Redesigning a nanobody against a sulfur carrier protein

The target is the molybdopterin synthase sulfur carrier subunit from Bacillales.

Target sequence: MNKVLLFAHLKEIAGQSSLEIDAAGQTVQSVRDTLVASLGNLDGVMIAVNEEFATDEIVIQAGDEIALIPPVSGG

Starting nanobody, numbered sequentially rather than by an antibody scheme: QLQLVESGGGLVQAGGSLRLSCTASGSAYAMGWFRQGPGKEREFVAYITTKSGSTYYADSVKGRFTISRDNAKNTLYLQMNSLKSEDTAVYYCAAFSRDGDDAYDVWGKGTRVTVSS

This is the structural model for those sequences.
């Protein structure tokens, strides 16, 4: 399982500050594509894995913490 | 609760340099700078992650601004070179942190930068 931290407007869309997903073995791109259905457009949202910004080809490991950091304030 | 205090703003001539500081009362996942110019919406300037120091910049400031952090002092810096009048804004420090499962963002009160031509 992977915890996904939601900041700013993403927290408001989800109604909570984090999600748990099973993303082990998926790329960051695959996670982004999957979460569009529940969070909406994630263009421009930066993704960090274990406190390091990740490119879309990085593969998620079990227990990795994922953070979705949009480039604007959440209001 | 995490608190942020910015400093270093002021009046500077176009082409000049200025360094902003932001002192955090604790650790954060990532920190960044945002700015709001007169009559404009707040816009992203730069991010840095706390652990690895990975950085990301808005296109409008690449090559002119450098974000950095002193981990021992929990202090975030923004070195601004080759300043232009369009860089005039209130600059806000932001931190992206968590308390257990609760992710949150915290904002400073801002520091004003005025670039005169």
């Amino acid at each position: 399982m992977n915890k996904v931290l939601l900041f700013a407007h993403l927290k408001e869309i989800a109604g909570q500050s984090s999600l748990e997903i099973d993303a082990a073995g998926q790329t960051v791109q695959s996670v982004r594509d999957t979460l569009v259905a529940s969070l909406g457009n994630l263009d421009g949202v930066m993704i960090a894995v274990n406190e390091e910004f990740a490119t879309d080809e990085i593969v998620i490991q079990a227990g990795d913490e994922i953070a979705l950091i949009p480039p604007v304030s959440g209001g | 609760q995490l608190q942020l205090v910015e400093s270093g703003g002021g009046l500077v001539q176009a082409g000049g340099s200025l360094r902003l500081s932001c002192t955090a009362s604790g650790s954060a996942y990532a920190m960044g700078w945002f700015r709001q110019g007169p009559g404009k919406e707040r816009e992203f300037v730069a991010y840095i992650t706390t652990k690895s120091g990975s950085t990301y910049y808005a296109d409008s400031v690449k090559g002119r601004f450098t974000i950095s952090r002193d981990n021992a002092k929990n202090t975030l810096y923004l070195q601004m070179n080759s300043l232009k009048s369009e860089d005039t804004a209130v600059y806000y420090c932001a931190a992206f942190s968590r308390d257990g499962d609760d992710a949150y963002d915290v904002w400073g009160k801002g520091t004003r930068v005025t670039v005169s031509s």

Nothing here is measured; every structure and every effect on binding is a computed prediction.

The first step puts tryptophan in place of the binder's Tyr29, leucine in place of Ser54, tyrosine in place of Arg98 and phenylalanine in place of Asp105. On the target, Tyr29 touches Leu5, Ala48, Glu51 and Ala67, Ser54 meets Phe53, Arg98 forms salt bridges with Glu51 and Glu65, and Asp105 hydrogen-bonds to Ala8's backbone. Does this strengthen, weaken or preserve binding?

It weakens it, by this estimate. The variant cannot be placed reliably on the target, so contacts offer no explanation. The starting design stays.

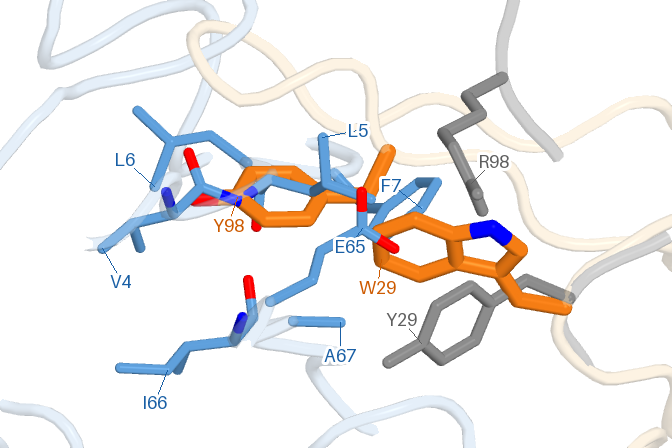
Tryptophan in place of Tyr29 and tyrosine in place of Arg98, overlaid on the earlier pose, with old side chains gray, new ones orange and target residues, including Leu5, Phe7 and Glu65, blue. Each close-up shows one of several predicted models, with close polar atoms joined by dashes; some don't hold up in repeat predictions, and the text doesn't count them.

The binder's Lys51 rests against target Glu51, Ser97 grazes target Phe7, Arg98 has its two salt bridges, and Ala103 lies on Phe7. With arginine in place of Lys51, valine in place of Ser97, tyrosine in place of Arg98 and threonine in place of Ala103, would binding suffer?

No, it is predicted to improve, and all four changes carry forward. Arg51 adds a salt bridge to target Glu51, Tyr98 hydrogen-bonds to target Lys3, and Val97 remains peripheral. Thr103 fits against target Leu6, Phe7 and Ser17 and bonds to Leu6's backbone. Threonine's compact mix of methyl and hydroxyl may suit that spot, though no single change can take the credit.

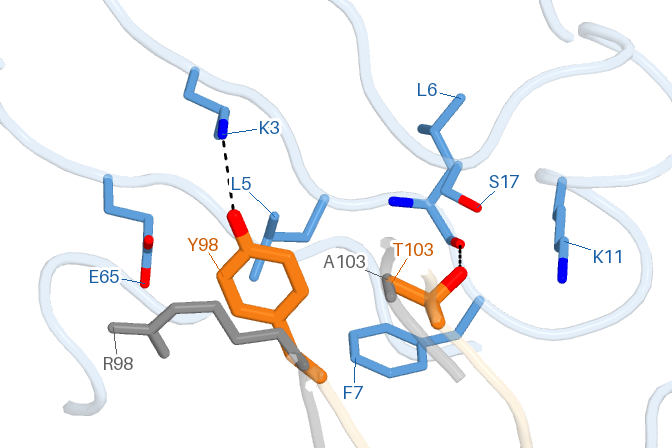
Threonine in place of Ala103 and tyrosine in place of Arg98, near target Lys3, Leu5, Leu6, Phe7 and Ser17.

Binder Ala30 hardly reaches target Ile69, while Asp102 has a salt bridge to target Lys11 and a hydrogen bond to target Ser17. Would valine in place of Ala30 and tyrosine in place of Asp102 be worth keeping?

Yes, modelled binding improves, and both stay. Val30 now presses against Ile69, whereas Tyr102 gives up both polar links and only skims Ser17. The added hydrophobic contact is a plausible reason, but the changes are not tested separately.

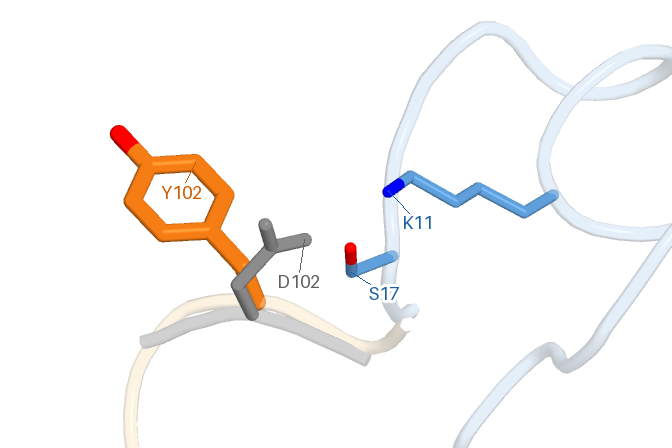
Tyrosine in place of Asp102, beside target Lys11 and Ser17.

Next come valine in place of Tyr29, lysine in place of Arg51, asparagine in place of Tyr56 and valine in place of Tyr98. On the target, Tyr29 now covers Leu5, Phe7, Glu51 and Ala67, Arg51 meets Glu51, Tyr56 lies on Met46 and Phe53, and Tyr98 reaches Lys3 and Leu5. Is this variant likely to gain or lose affinity?

It is predicted to lose a great deal, and is dropped. Lys51 and Asn56 keep their neighbours, but Val29 retains only Glu51 and Val98 scarcely reaches the target. Valine seems too short to replace the two rings around target Leu5.

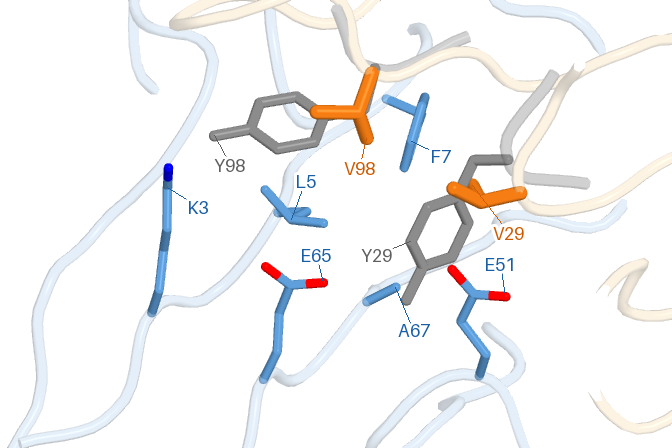
Valine in place of both Tyr29 and Tyr98, with target Lys3, Leu5, Phe7 and Glu51.

Binder Tyr56 sits on target Met46 and Phe53, and Phe96 on target Phe7. Should leucine in place of Tyr56 with tyrosine in place of Phe96 count as a downgrade from the best design so far?

No, the prediction is essentially a lateral move, and neither is adopted. Leu56 keeps the same partners, while Tyr96 adds contact with target Ile69 and hydrogen bonds to the backbone of target Pro70 and Val72. Those bonds may only repay the cost of taking a hydroxyl out of water, or the two changes may cancel.

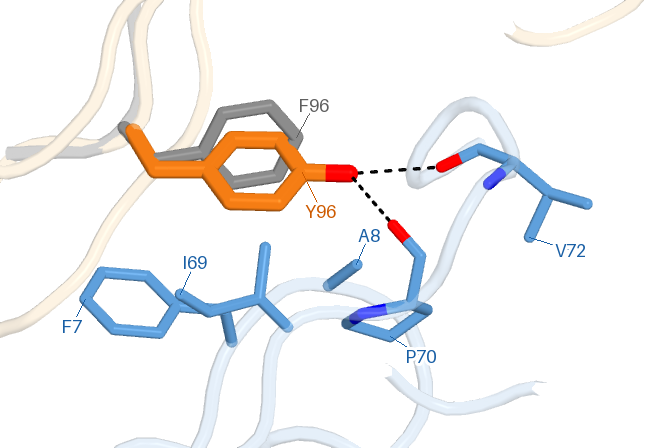
Tyrosine in place of Phe96, among target Phe7, Ile69, Pro70 and Val72.

Consider phenylalanine in place of Tyr29, leucine in place of Val30, aspartate in place of Tyr56 and arginine in place of Tyr98. On the target side, Tyr29 hydrogen-bonds to Glu65, Val30 touches Ile69, Tyr56 covers Met46 and Phe53, and Tyr98 bonds to Lys3. Is this variant worth synthesizing for tighter binding?

No, it is expected to bind far worse. Leu30 adds contact with Phe53, but Phe29 lacks the hydroxyl for Glu65. Arg98 pairs with Glu65 while bringing its positive charge close to Lys3, and Asp56 sets a charge against two hydrophobic side chains. Either charge could contribute to the loss.

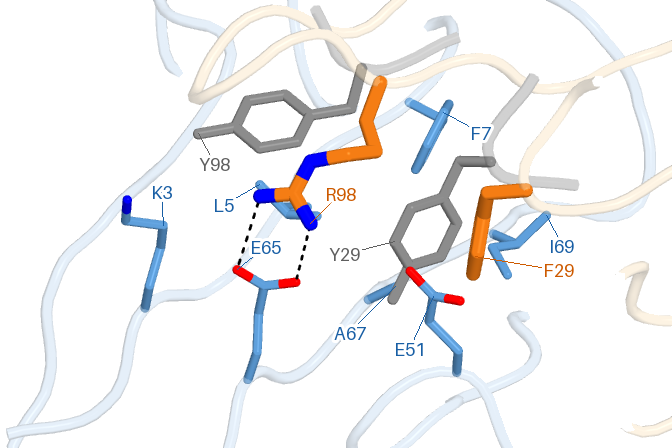
Phenylalanine in place of Tyr29 and arginine in place of Tyr98, near target Lys3, Leu5, Phe7 and Glu65.

The binder's Asp101 only brushes target Ser17. Does threonine in place of Asp101 strengthen, weaken or preserve binding?

It preserves it, by this estimate, and Asp101 stays. Threonine makes the same glancing contact, suggesting that this position contributes little with or without its charge.

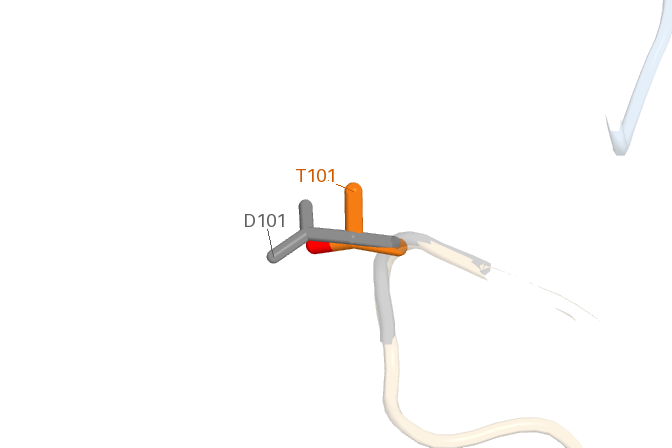
Threonine in place of Asp101, with no target residue near enough to draw.

Binder Thr103 hydrogen-bonds to target Leu6, Lys11 and Ser17 through its side chain and backbone, and Tyr56 leans on target Met46 and Phe53. With methionine in place of Tyr56 and tryptophan in place of Thr103, would binding suffer?

Yes, severely, according to the prediction. Met56 keeps both partners. Trp103 lies against target Phe7, Ala8, Lys11 and Ser17 but makes none of threonine's hydrogen bonds. Its bulk may keep the loop from settling where those bonds can form.

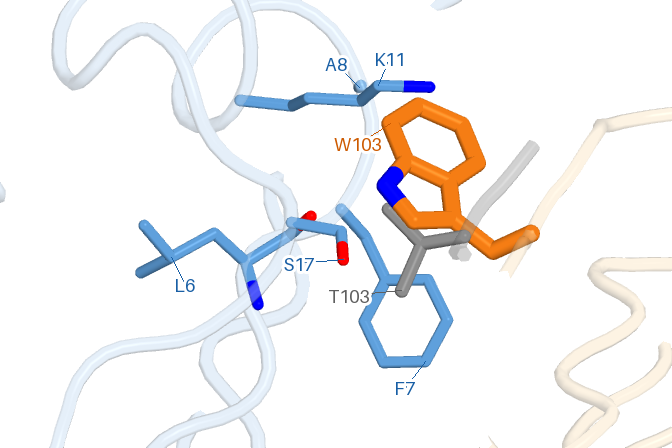
Tryptophan in place of Thr103, with target Leu6, Phe7, Ala8, Lys11 and Ser17.

The binder's Val30 contacts just Ile69 on the target. Would tyrosine in place of Val30 be worth keeping?

No, computed binding declines. Tyr30 touches more of the target, adding Ala48, Glu51 and Ala67, but the neighbouring Tyr29 loses its hold on target Leu5, Phe7 and Glu65. The two rings appear to compete for space, so one residue's gain comes at the other's expense.

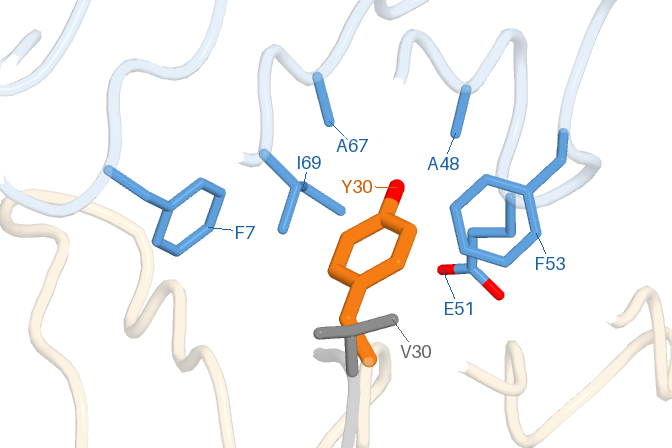
Tyrosine in place of Val30, among target Ala48, Glu51, Ala67 and Ile69.

Binder Tyr29 spans target Leu5, Phe7, Glu51 and Ala67 and bonds to target Glu65. Is a variant with arginine in place of Tyr29 likely to gain or lose affinity?

It is predicted to lose affinity. Arg29 forms salt bridges with both glutamates but leaves Leu5, Phe7 and Ala67. Covering that hydrophobic patch seems to matter more than pairing with the charges beside it.

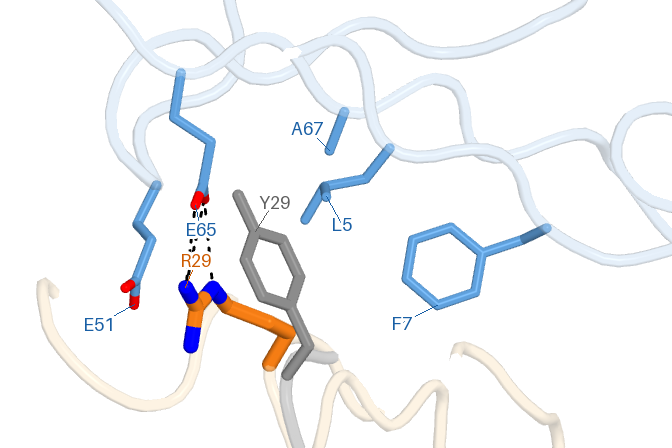
Arginine in place of Tyr29, with target Leu5, Phe7, Glu51, Glu65 and Ala67.

The binder's Thr49 and Arg51 both touch and hydrogen-bond to target Glu51, and Thr49 also meets target Phe53. Is serine in place of Thr49 with tryptophan in place of Arg51 a downgrade from the best design so far?

Yes, a large predicted downgrade. Ser49 keeps its hydrogen bond but, lacking threonine's methyl group, loses the packing against Glu51 and Phe53. Trp51 still touches Glu51, with neither the hydrogen bond nor a complementary charge. Both losses may count.

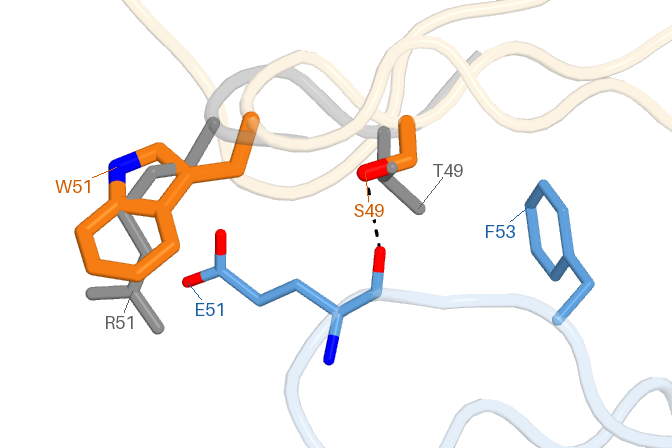
Serine in place of Thr49 and tryptophan in place of Arg51, beside target Glu51 and Phe53.

Another step puts isoleucine in place of Thr49, which lies against target Glu51 and Phe53 and bonds to Glu51's backbone. Is this one worth synthesizing for tighter binding?

Yes, it is expected to bind better, and it becomes the best design so far. Ile49 fits against target Glu51, Glu52 and Phe53. Threonine's hydrogen bond disappears, as do those from Tyr29 to target Glu65 and from Arg51's backbone to Glu51. Together with the serine variant, this suggests that nonpolar bulk is worth more here than a hydroxyl.

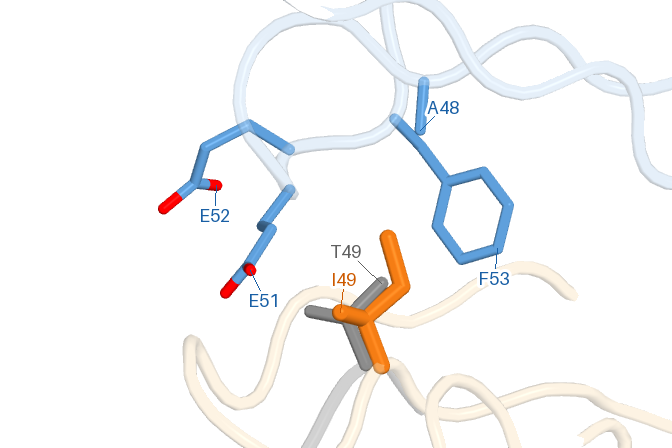
Isoleucine in place of Thr49, with target Ala48, Glu51, Glu52 and Phe53.

Binder Ser52 and Ser54 hydrogen-bond to the target backbone at Glu51 and Phe53 respectively, Phe96 spans target Phe7 and Ile69, and Tyr102 skims target Ser17. Do glycine in place of Ser52, alanine in place of Ser54, histidine in place of Phe96 and phenylalanine in place of Tyr102 strengthen, weaken or preserve binding?

They weaken it greatly, by this estimate. Both serine bonds vanish, the smaller, more polar His96 loses Ile69, and Phe102 stays marginal. The lost bonds and packing are plausible causes, though their shares are unknown.

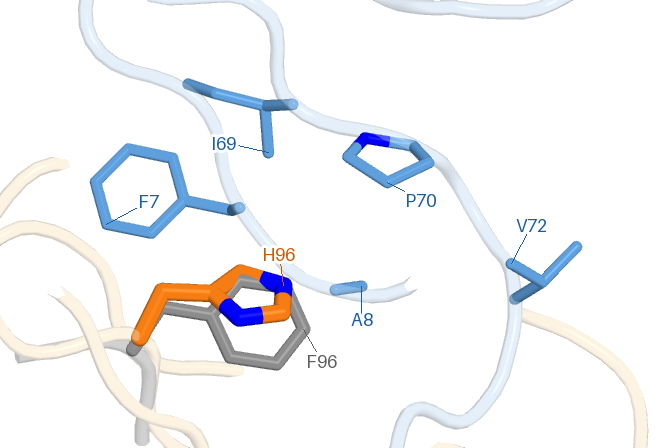
Histidine in place of Phe96, near target Phe7, Ile69 and Pro70.

The binder's Thr55 grazes target Phe53, while Tyr98 bonds to target Lys3 and covers target Leu5 and Phe7. With valine in place of Thr55 and proline in place of Tyr98, would binding suffer?

Yes, it is predicted to suffer. Val55 is as peripheral as before, but Pro98 keeps only a faint contact with Phe7, and Thr103 no longer nestles against target Leu6. Proline lacks tyrosine's reach and may also reshape the loop.

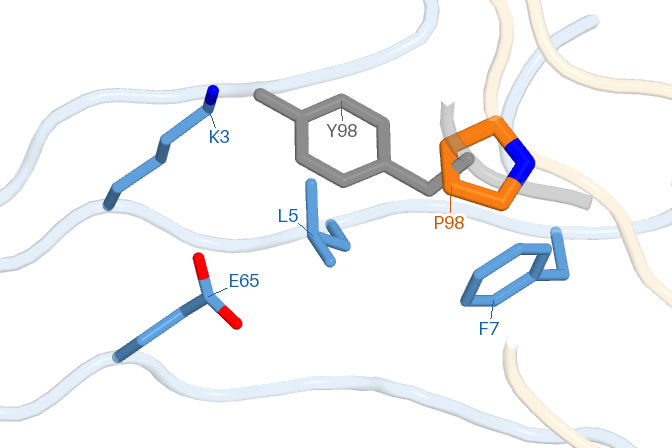
Proline in place of Tyr98, with target Lys3, Leu5, Phe7 and Glu65.

Now take tryptophan in place of Tyr29, histidine in place of both Ser52 and Ser54, and glutamine in place of Thr103. Tyr29 covers the patch around target Leu5, the serines bond to the target backbone, and Thr103 links to target Leu6, Lys11 and Ser17. Would these changes be worth keeping?

No, modelled binding declines sharply. No dependable bound arrangement emerges, so the cause is unresolved. All four side chains grow, which makes crowding one possibility.

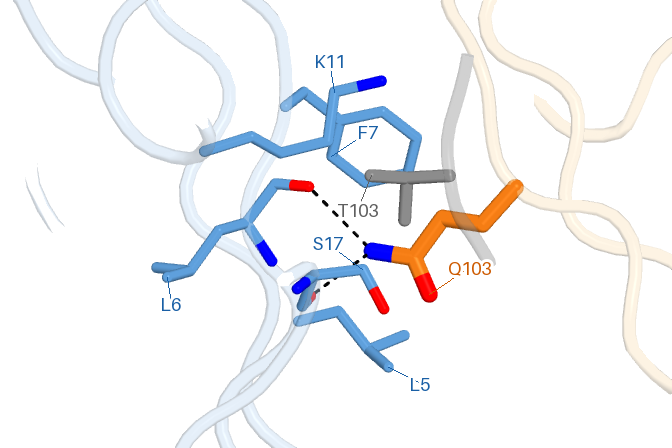
Glutamine in place of Thr103, near target Leu6, Phe7, Lys11 and Ser17.

Binder Ile49, Arg51, Ser54 and Tyr56 together line the target from Glu51 to Phe53, with Arg51 forming a salt bridge to Glu51. Are lysine in place of Ile49, glutamine in place of Arg51, tryptophan in place of Ser54 and leucine in place of Tyr56 likely to raise or lower affinity?

They are predicted to lower it substantially. Lys49 takes over the salt bridge that Gln51 cannot make, and Leu56 keeps its partners. Trp54 touches target Glu52 and Phe53 without serine's bond to the backbone. That missing bond and a charge at position 49, beside Phe53's ring, may both hurt.

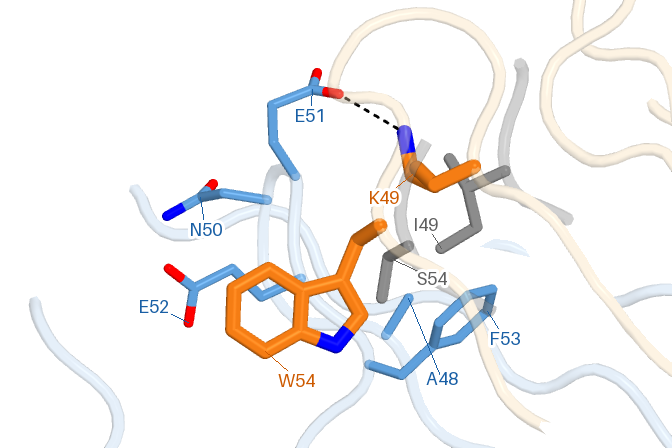
Lysine in place of Ile49 and tryptophan in place of Ser54, along target Glu51, Glu52 and Phe53.

The binder's Val30, Tyr47 and Phe96 all touch target Ile69, Tyr47 also bonds to the backbone of target Pro70, and Gly100 brushes target Lys3. Do serine in place of Val30, lysine in place of Tyr47, tyrosine in place of Phe96 and aspartate in place of Gly100 amount to a downgrade?

Yes, a steep one in the prediction. Ser30 nearly loses Ile69, and Asp100 finds no lasting partner. Lys47 drops the Pro70 bond and lies among target Met46, Phe53 and Ile69. Tyr96 again bonds to the target backbone, but that probably cannot offset placing polar residues 30 and 47 on a hydrophobic surface.

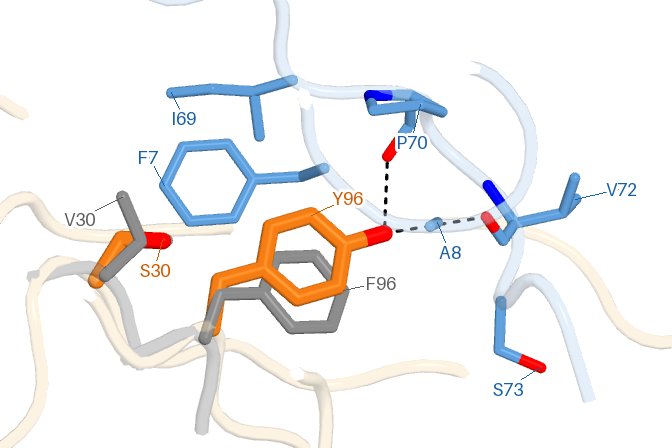
Tyrosine in place of Phe96 and serine in place of Val30, with target Phe7, Ile69, Pro70 and Val72.

Binder Ile49 rests on target Glu51, Glu52 and Phe53, and Thr103 bonds to target Leu6, Lys11 and Ser17. Is a variant with threonine in place of Ile49 and proline in place of Thr103 worth synthesizing?

No, it is expected to bind much worse. Thr49 undoes an earlier gain and loses Glu52. Pro103 touches target Phe7 and Ser17 but makes no hydrogen bonds to the target, probably because it has neither a hydroxyl nor a backbone NH to donate.

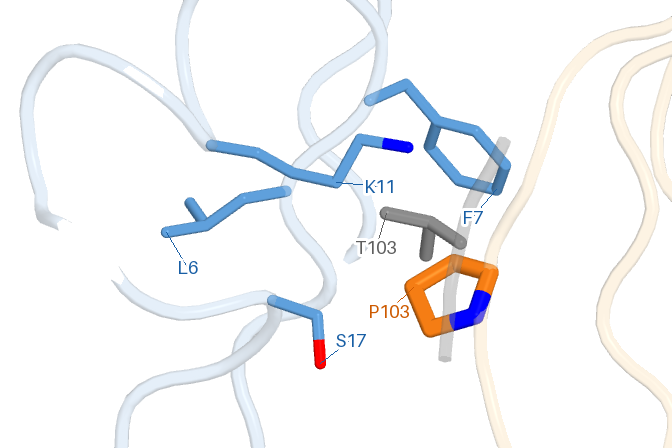
Proline in place of Thr103, beside target Leu6, Phe7, Lys11 and Ser17.

The best design overall comes from the step that introduces Ile49: QLQLVESGGGLVQAGGSLRLSCTASGSAYVMGWFRQGPGKEREFVAYIITRSGSTYYADSVKGRFTISRDNAKNTLYLQMNSLKSEDTAVYYCAAFVYDGDYTYDVWGKGTRVTVSS

It differs from the start at Val30, Ile49, Arg51, Val97, Tyr98, Tyr102 and Thr103. It is predicted to bind far better, and its interface is modelled with confidence.

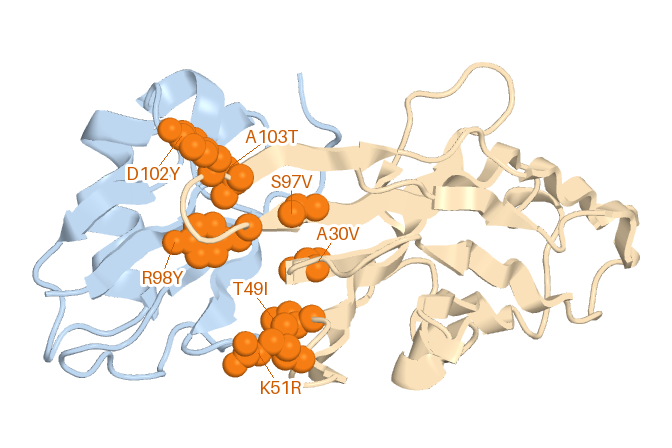
The final complex, with the target pale blue, the binder pale orange and the side chains that differ from the start as orange spheres.

The predictions favor a binder that covers this target's hydrophobic surface with well-sized side chains. Aromatic rings at binder positions 29, 96 and 98 together cover target Leu5, Phe7, Ala67 and Ile69. Position 30 does best with a compact valine, and position 49 with isoleucine against target Glu51 to Phe53. Single changes support the preferences at 29, 30 and 49, while the others are inferred from combinations. Binder Tyr47 and Tyr56 cover target Met46 and Phe53, and the unvaried Phe34, Phe44 and Trp107 meet the target from Pro71 to Ser73.

Around that surface, the favored designs use small hydroxyl-bearing residues, Ser52, Ser54 and Thr103, to bond to the target's backbone, and Arg51 to complement target Glu51. The predictions argue against shortening 29 or 98, crowding 30 or 103, putting proline at 98 or 103, and laying charges on the hydrophobic patches. An extra salt bridge or hydrogen bond is not expected to help much if it costs the packing around it.